User: The target is a TNase-like domain-containing protein from Sphingosinicella microcystinivorans.

Target sequence: MFAAALILSCIAPSVHDGDSLRCQGERVRLVGIDAPEMADSPRCKDGRRARSDCHEGRAVTSRDLLRSLTRGEVRCTVTGRDTYGRVLARCVSDGVDLNKAMLRAGMARRYR

Starting binder sequence: MTEEELIRERLRRIRFRSPEDRRIAEPVVLFLFRLVAAGASEEQREIFARGARRLGVPPSFLEFVREKGREAQ

Predicted starting complex, target first:
């Protein structure tokens, strides 16, 4: 009997925002970080303004960075699941820790 | 050599705290170039410029990138 950590691996996963991706049919959230909300979020669509978390330019920028870092193989070590069914993970692509990269570039903030 | 290839080539000469920081900085400065080339708002450009500075990209290199972006408009 062999026990191993849960690893998801995929090539060029779909990226829809700066802290999540789709890999092997799973919605994967990068654990420990929070990216700006996309303009289509309910909070942003109800007409509210001037909240930094609803900044479309920052959200698109963050998403595009994550997409650029995930053009090749992405390996995600699963650490759990959230209440919405997303896989929580730490992911690496091309030797880059994606969770840390998003923080270092200022494209996401730590989530507590 | 394309403008993006030139930017990558010159980025290799910049000293970073780590090789990982260089790998993160590369797409950041290339997005700045593309935003300038597309005539994007100063607000959008500054997001990437600020990110690059956090990673250790010198201001003179960012101005070089912006200049190349303006030439590509």
């Amino acid at each position: 009997m062999f026990a191993a950590a849960l690893i998801l691996s995929c090539i060029a996963p779909s990226v829809h925002d700066g802290d999540s991706l789709r890999c092997q049919g799973e919605r994967v959230r990068l654990v420990g970080i929070d990216a700006p909300e996309m303009a289509d979020s309910p909070r942003c669509k109800d007409g509210r303004r001037a909240r930094s978390d609803c900044h479309e330019g920052r959200a698109v920028t963050s998403r595009d960075l994550l997409r650029s870092l995930t053009r090749g193989e992405v390996r995600c070590t699963v650490t759990g699941r959230d209440t919405y069914g997303r896989v929580l993970a730490r992911c690496v692509s091309d030797g880059v820790d994606l969770n840390k990269a998003m923080l270092r570039a200022g494209m996401a903030r730590r989530y507590r | 050599m394309t403008e993006e290839e030139l930017i990558r080539e010159r980025l290799r000469r910049i000293r970073f705290r780590s090789p990982e920081d260089r790998r993160i900085a590369e797409p950041v400065v290339l997005f700045l170039f593309r935003l300038v080339a597309a005539g994007a708002s100063e607000e959008q450009r500054e997001i990437f410029a600020r990110g690059a500075r956090r990673l250790g990209v010198p201001p003179s290199f960012l101005e070089f990138v912006r200049e190349k972006g303006r030439e590509a408009q």

Every outcome here is a prediction drawn from a computed structure of the target–binder complex, and neither is measured.

The first step is P to A at position 27, in the binder's second helix, where the proline rests against target L65. What happens?

Expert: Predicted affinity is essentially unchanged, so the starting sequence remains the working design. Alanine only grazes target L65, S68 and L69. Elsewhere, binder E20 loses its salt bridge to target R104, and binder R17 comes near that same arginine. The proline's contact appears dispensable.

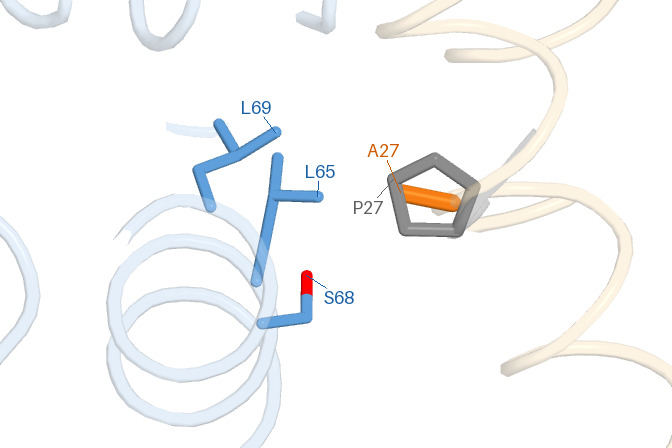
P to A at position 27 beside target L65, S68 and L69, with the old side chain gray, the new one orange and target residues blue. Only one of the repeated predictions is pictured each time, with dashes for its possible hydrogen bonds; a bond that most other predictions lack is treated as absent in the text.

User: One turn along that helix, F31 lies against target D64 and S68. What about F to L at position 31?

Expert: The modelled interface improves greatly, and this becomes the working design. Leucine keeps the contact with D64 and gives up S68, while binder E20 and R17 shift as in the previous step. A smaller hydrophobic side chain may fit this stretch of target helix more comfortably than an aromatic ring.

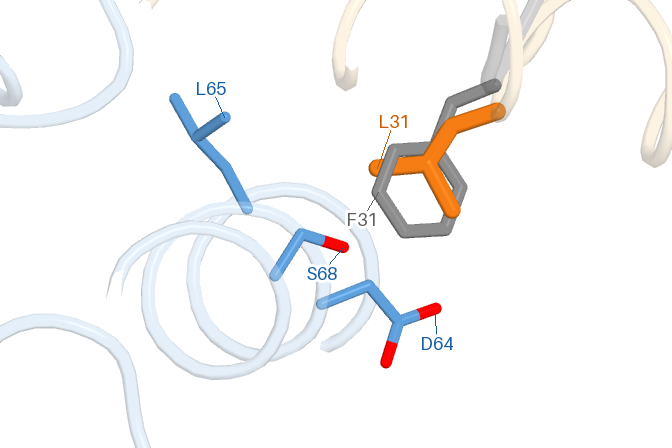
F to L at position 31, with target D64, L65 and S68.

User: In the binder's third helix, F48 touches target T61 and M107. How does F to R at position 48 fare?

Expert: It is predicted to weaken binding severely, and phenylalanine stays. Arginine keeps touching T61, hydrogen-bonds to it and forms a salt bridge with target D64, but leaves M107. The new polar bonds may not repay the cost of fitting a long, positive side chain here.

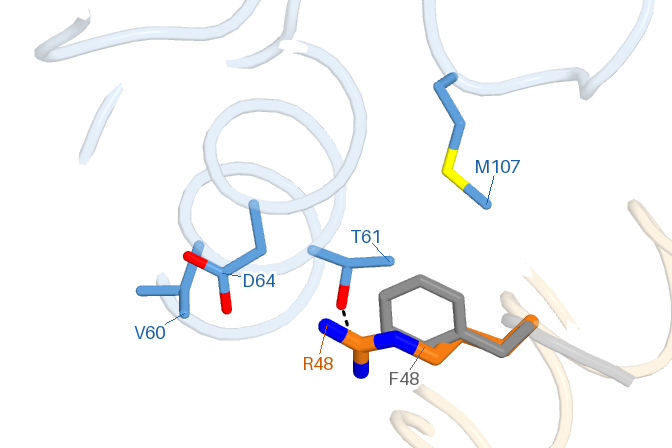
F to R at position 48, with target V60, T61, D64 and M107.

User: And F to E at position 48, replacing the same ring on T61 and M107?

Expert: Predicted affinity holds about level, and the substitution is not carried forward. Glutamate touches T61 alone. Since it too leaves M107 and carries a charge, neither feature by itself explains the arginine result. Arginine's length or positive sign is the likelier problem.

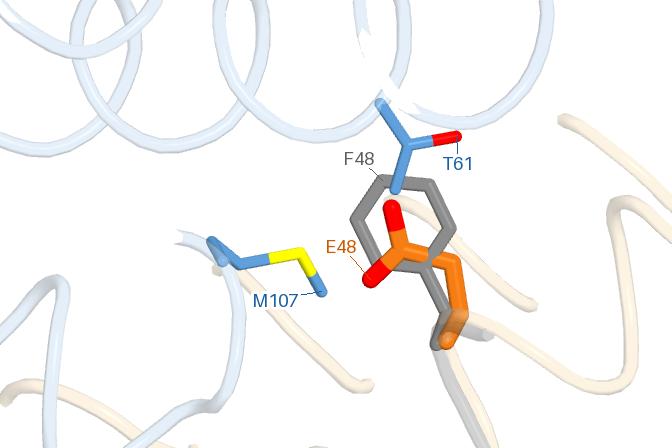
F to E at position 48, with target T61 and M107.

User: Binder I24, in the second helix, nestles against target V96 and A101. What does I to E at position 24 do?

Expert: The modelled interface deteriorates sharply, so isoleucine is kept. The variant has no reliable placement on the target, which leaves no new contacts to describe. A carboxylate would probably give up water on this nonpolar patch and get little in return.

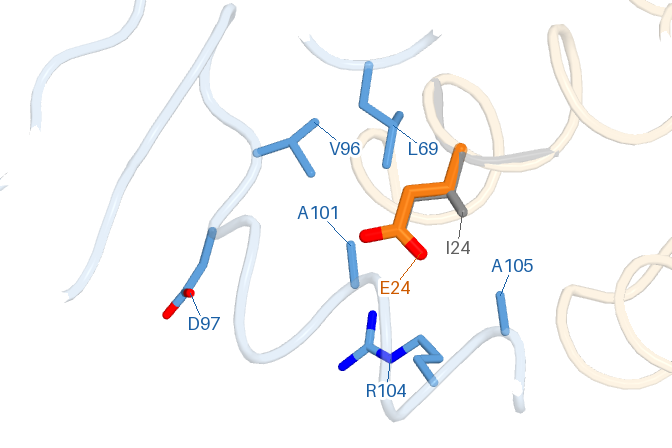
I to E at position 24, with the variant overlaid on the earlier design's pose near target V96, A101 and R104.

User: Nearby, binder D21 forms a salt bridge with target R104. What follows from D to G at position 21?

Expert: Predicted affinity decreases steeply, and aspartate remains. Glycine hardly reaches R104. Binder E20 takes up a salt bridge with that arginine and binder R17 moves away from it, yet this does not compensate. The bridge seems to matter specifically from position 21, and glycine may also loosen the helix.

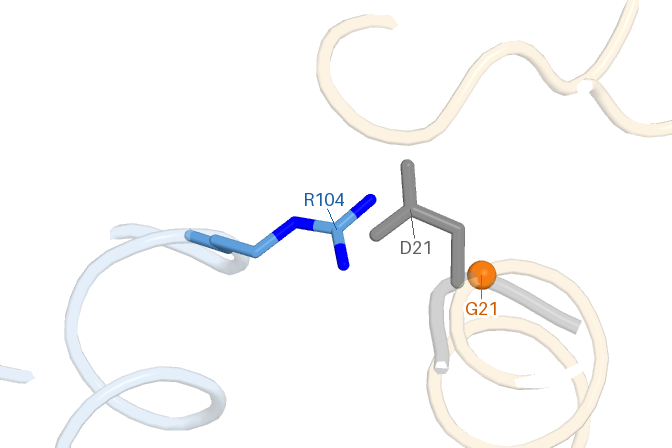
D to G at position 21, with target R104.

User: Back at the isoleucine on target V96 and A101, what about I to R at position 24?

Expert: This is predicted to impair binding badly and is set aside. The binder adopts a different pose, with the new arginine against target R67, positive beside positive. With both charges disfavored, the original patch most likely needs a hydrophobic partner.

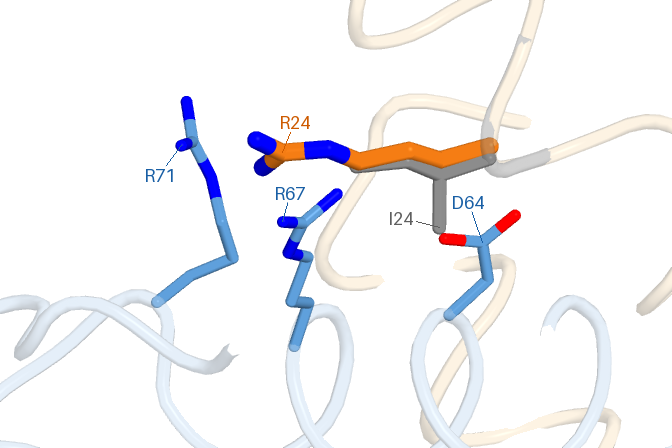
I to R at position 24, with the old binder overlaid on the new pose near target D64, R67 and R71.

User: Binder R23 hydrogen-bonds to the backbone of target D94 and leans on V96. How does R to N at position 23 turn out?

Expert: Predicted affinity decreases a great deal, so the working design keeps arginine. Asparagine merely brushes target L69, D94 and V96. It is probably too short to lie along the valine while reaching the loop's backbone with its polar tip.

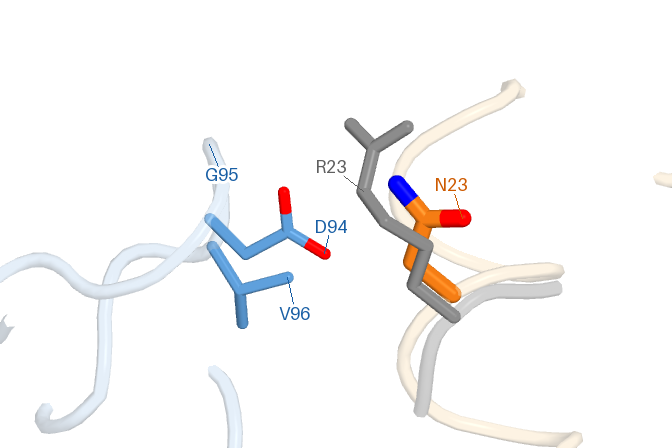
R to N at position 23, with target D94, G95 and V96.

User: What if the aspartate paired with target R104 is changed again, with D to A at position 21?

Expert: The modelled interface deteriorates markedly, and alanine is not adopted. No dependable binding arrangement emerges. Alanine suits helices well, so the glycine result was probably about more than flexibility: both substitutions remove the charge facing R104.

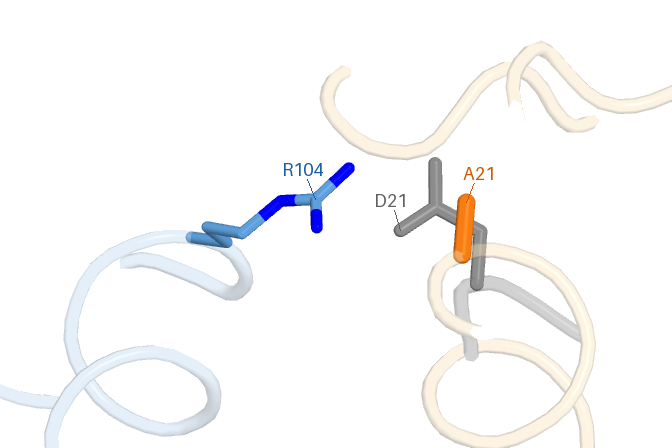
D to A at position 21, with target R104.

User: The working design's L31 touches target D64. What comes of L to R at position 31?

Expert: A large decrease in predicted affinity, so leucine stays. Arginine still lies against D64 and adds a salt bridge to it. The contacts alone do not explain the loss, though a bulky charged group may sit poorly so close to hydrophobic target L65.

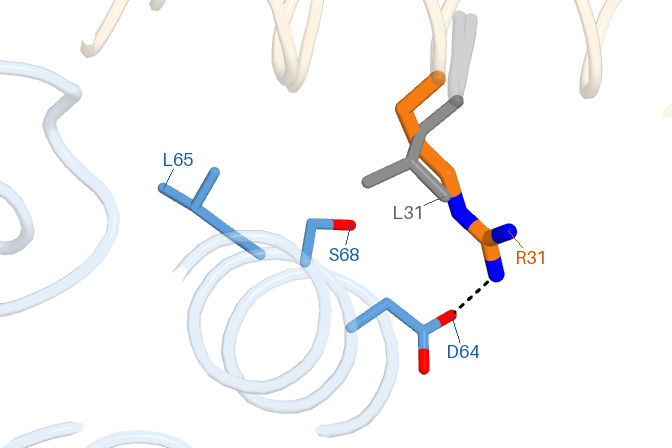
L to R at position 31, with target D64, L65 and S68.

User: In the working design, binder E20 only skims target G95. What about E to D at position 20?

Expert: The substitution is predicted to weaken binding, and glutamate is retained. Aspartate skims G95 in much the same way, so the contacts offer no clear reason. Its shorter reach or lower helix preference could contribute.

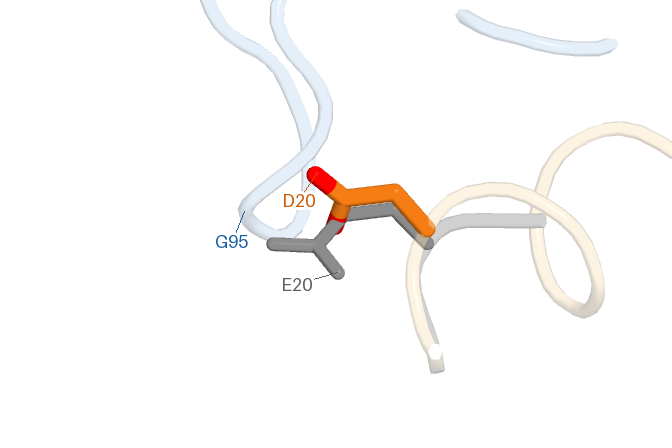
E to D at position 20, with target G95.

User: Next door is the aspartate that bridges to target R104. How does D to E at position 21 do?

Expert: It is predicted to impair binding heavily, leaving the working design as it is. The complex has no trustworthy pose, even though the negative charge is preserved. Together with glycine and alanine, this suggests that the site needs both the charge and aspartate's shorter length.

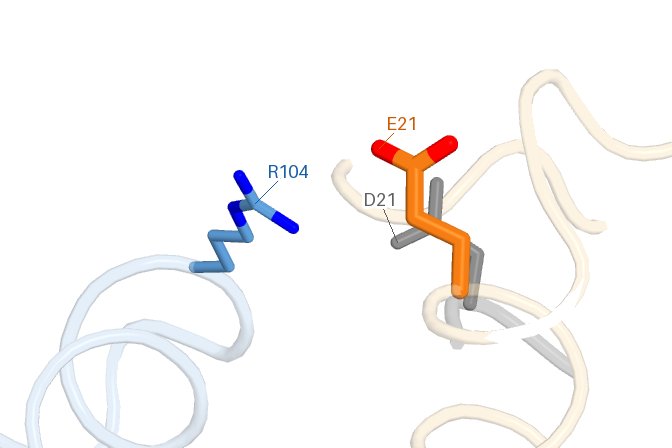
D to E at position 21, with target R104.

User: L35, in the binder's second helix, makes no lasting contact with the target. What does L to A at position 35 bring?

Expert: Predicted affinity increases substantially, and the alanine joins L31 in the working design. It has no consistent target contact either, so the effect is presumably indirect. A small, helix-friendly residue might let the binder's helices settle better, but the contacts do not show this.

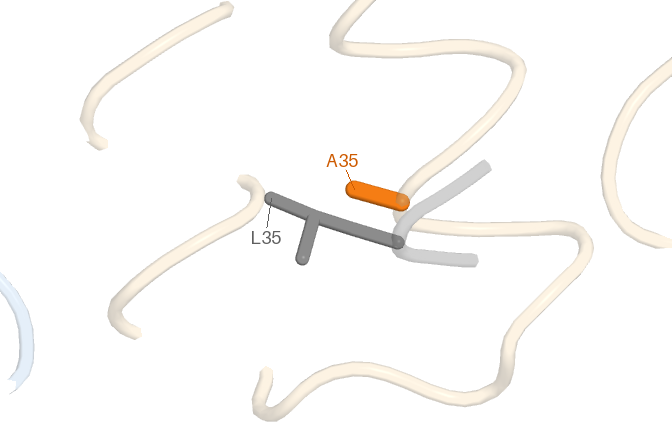
L to A at position 35, with no target residue close enough to be drawn.

User: In the third helix, binder R54 hydrogen-bonds to the backbone of target L103 and R104 and touches G106. What about R to V at position 54?

Expert: The modelled interface deteriorates, and arginine stays. Valine makes only a glancing contact with R104, and neighboring binder L55 loses touch with target A105. Arginine probably caps the exposed carbonyls at the end of this target helix, which valine's side chain cannot do.

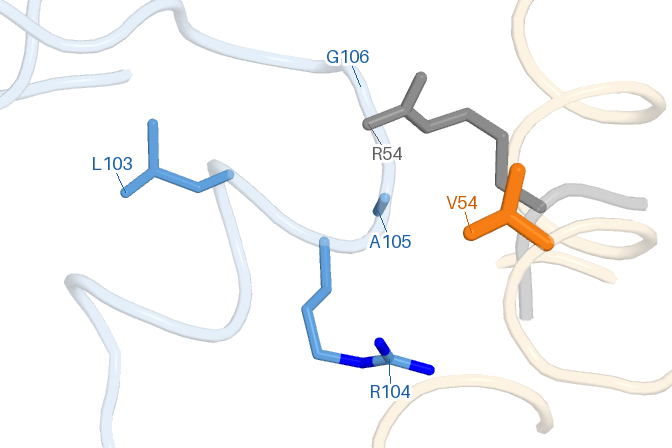
R to V at position 54, with target L103, R104, A105 and G106.

User: Binder P27 still rests on target L65. What happens with P to A at position 27, now that L31 and A35 are present?

Expert: This time it is predicted to strengthen binding, and it enters the working design. Alanine again just grazes target L65, S68 and L69, but binder R23 now presses against target D94 and forms a salt bridge with it. Removing proline may relax the helix and position R23 better. The benefit seems to depend on the intervening substitutions, though their roles cannot be separated.

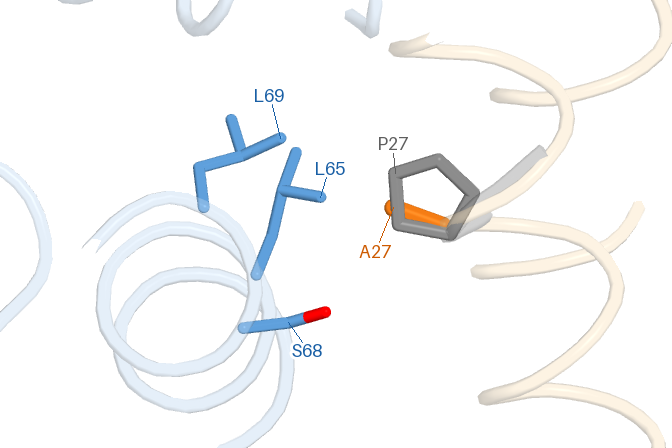
P to A at position 27, with target L65, S68 and L69.

User: In this design, I24 still sits on target V96 and A101. How does I to E at position 24 fare here?

Expert: Once more, predicted affinity decreases drastically, and isoleucine is kept. The binder again finds no convincing placement. The gains elsewhere apparently cannot offset a charge on this hydrophobic patch.

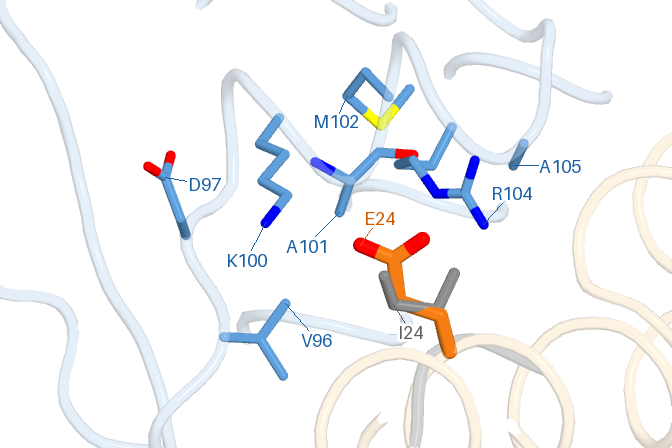
I to E at position 24, with the variant overlaid on the earlier design's pose near target V96, A101 and R104.

User: R17, in a binder loop, lies near the like charge of target R104. What does R to S at position 17 do?

Expert: The modelled interface is about as good as before, so the working design keeps R17. Serine makes no persistent target contact. Any repulsion was probably weak, perhaps because the arginine is exposed to water.

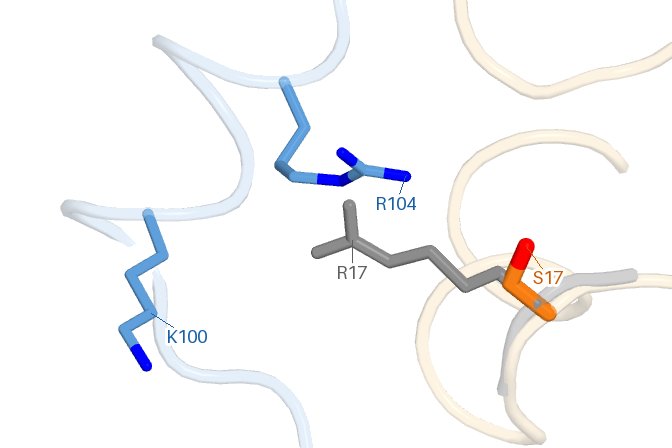
R to S at position 17, with target K100 and R104.

User: Which design is best overall?

Expert: The one carrying F to L at position 31, L to A at position 35 and P to A at position 27. Its predicted binding is far stronger than at the start, and its interface is modelled with confidence.

Final binder sequence: MTEEELIRERLRRIRFRSPEDRRIAEAVVLLLFRAVAAGASEEQREIFARGARRLGVPPSFLEFVREKGREAQ

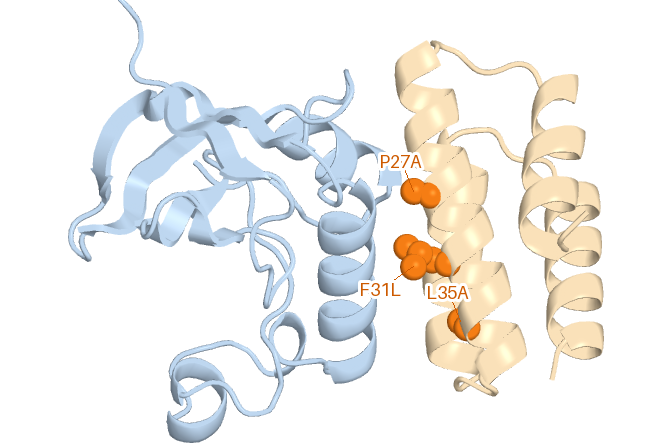
The whole final complex, with the target pale blue, the binder pale orange and side chains that differ from the start as orange spheres.

User: What does this target want from a binder?

Expert: The predictions favor hydrophobic contacts flanked by precisely placed polar side chains. In the binder's second helix, that means isoleucine at 24 on target V96 and A101, aspartate at 21 paired with target R104, and arginine at 23 reaching target D94 and V96. Leucine at 31, against target D64 and L65, is preferred to phenylalanine, and glutamate at 20 to aspartate. Alanine at 35 helps, as does alanine at 27 in the later design, probably both indirectly.

In the third helix, the predictions favor arginine at 54 for bonding to the backbone of target L103 and R104. Position 48, on target T61, accepts phenylalanine or glutamate. Binder V28, E43, Q44, I47 and L55 also touch the target, but their preferences are untested.

The predictions disfavor either charge at 24, glycine, alanine or even glutamate at 21, and the shorter replacements tried at 23 and 54. They also disfavor arginine at 31 or 48, where a new salt bridge to target D64 comes with much weaker predicted binding.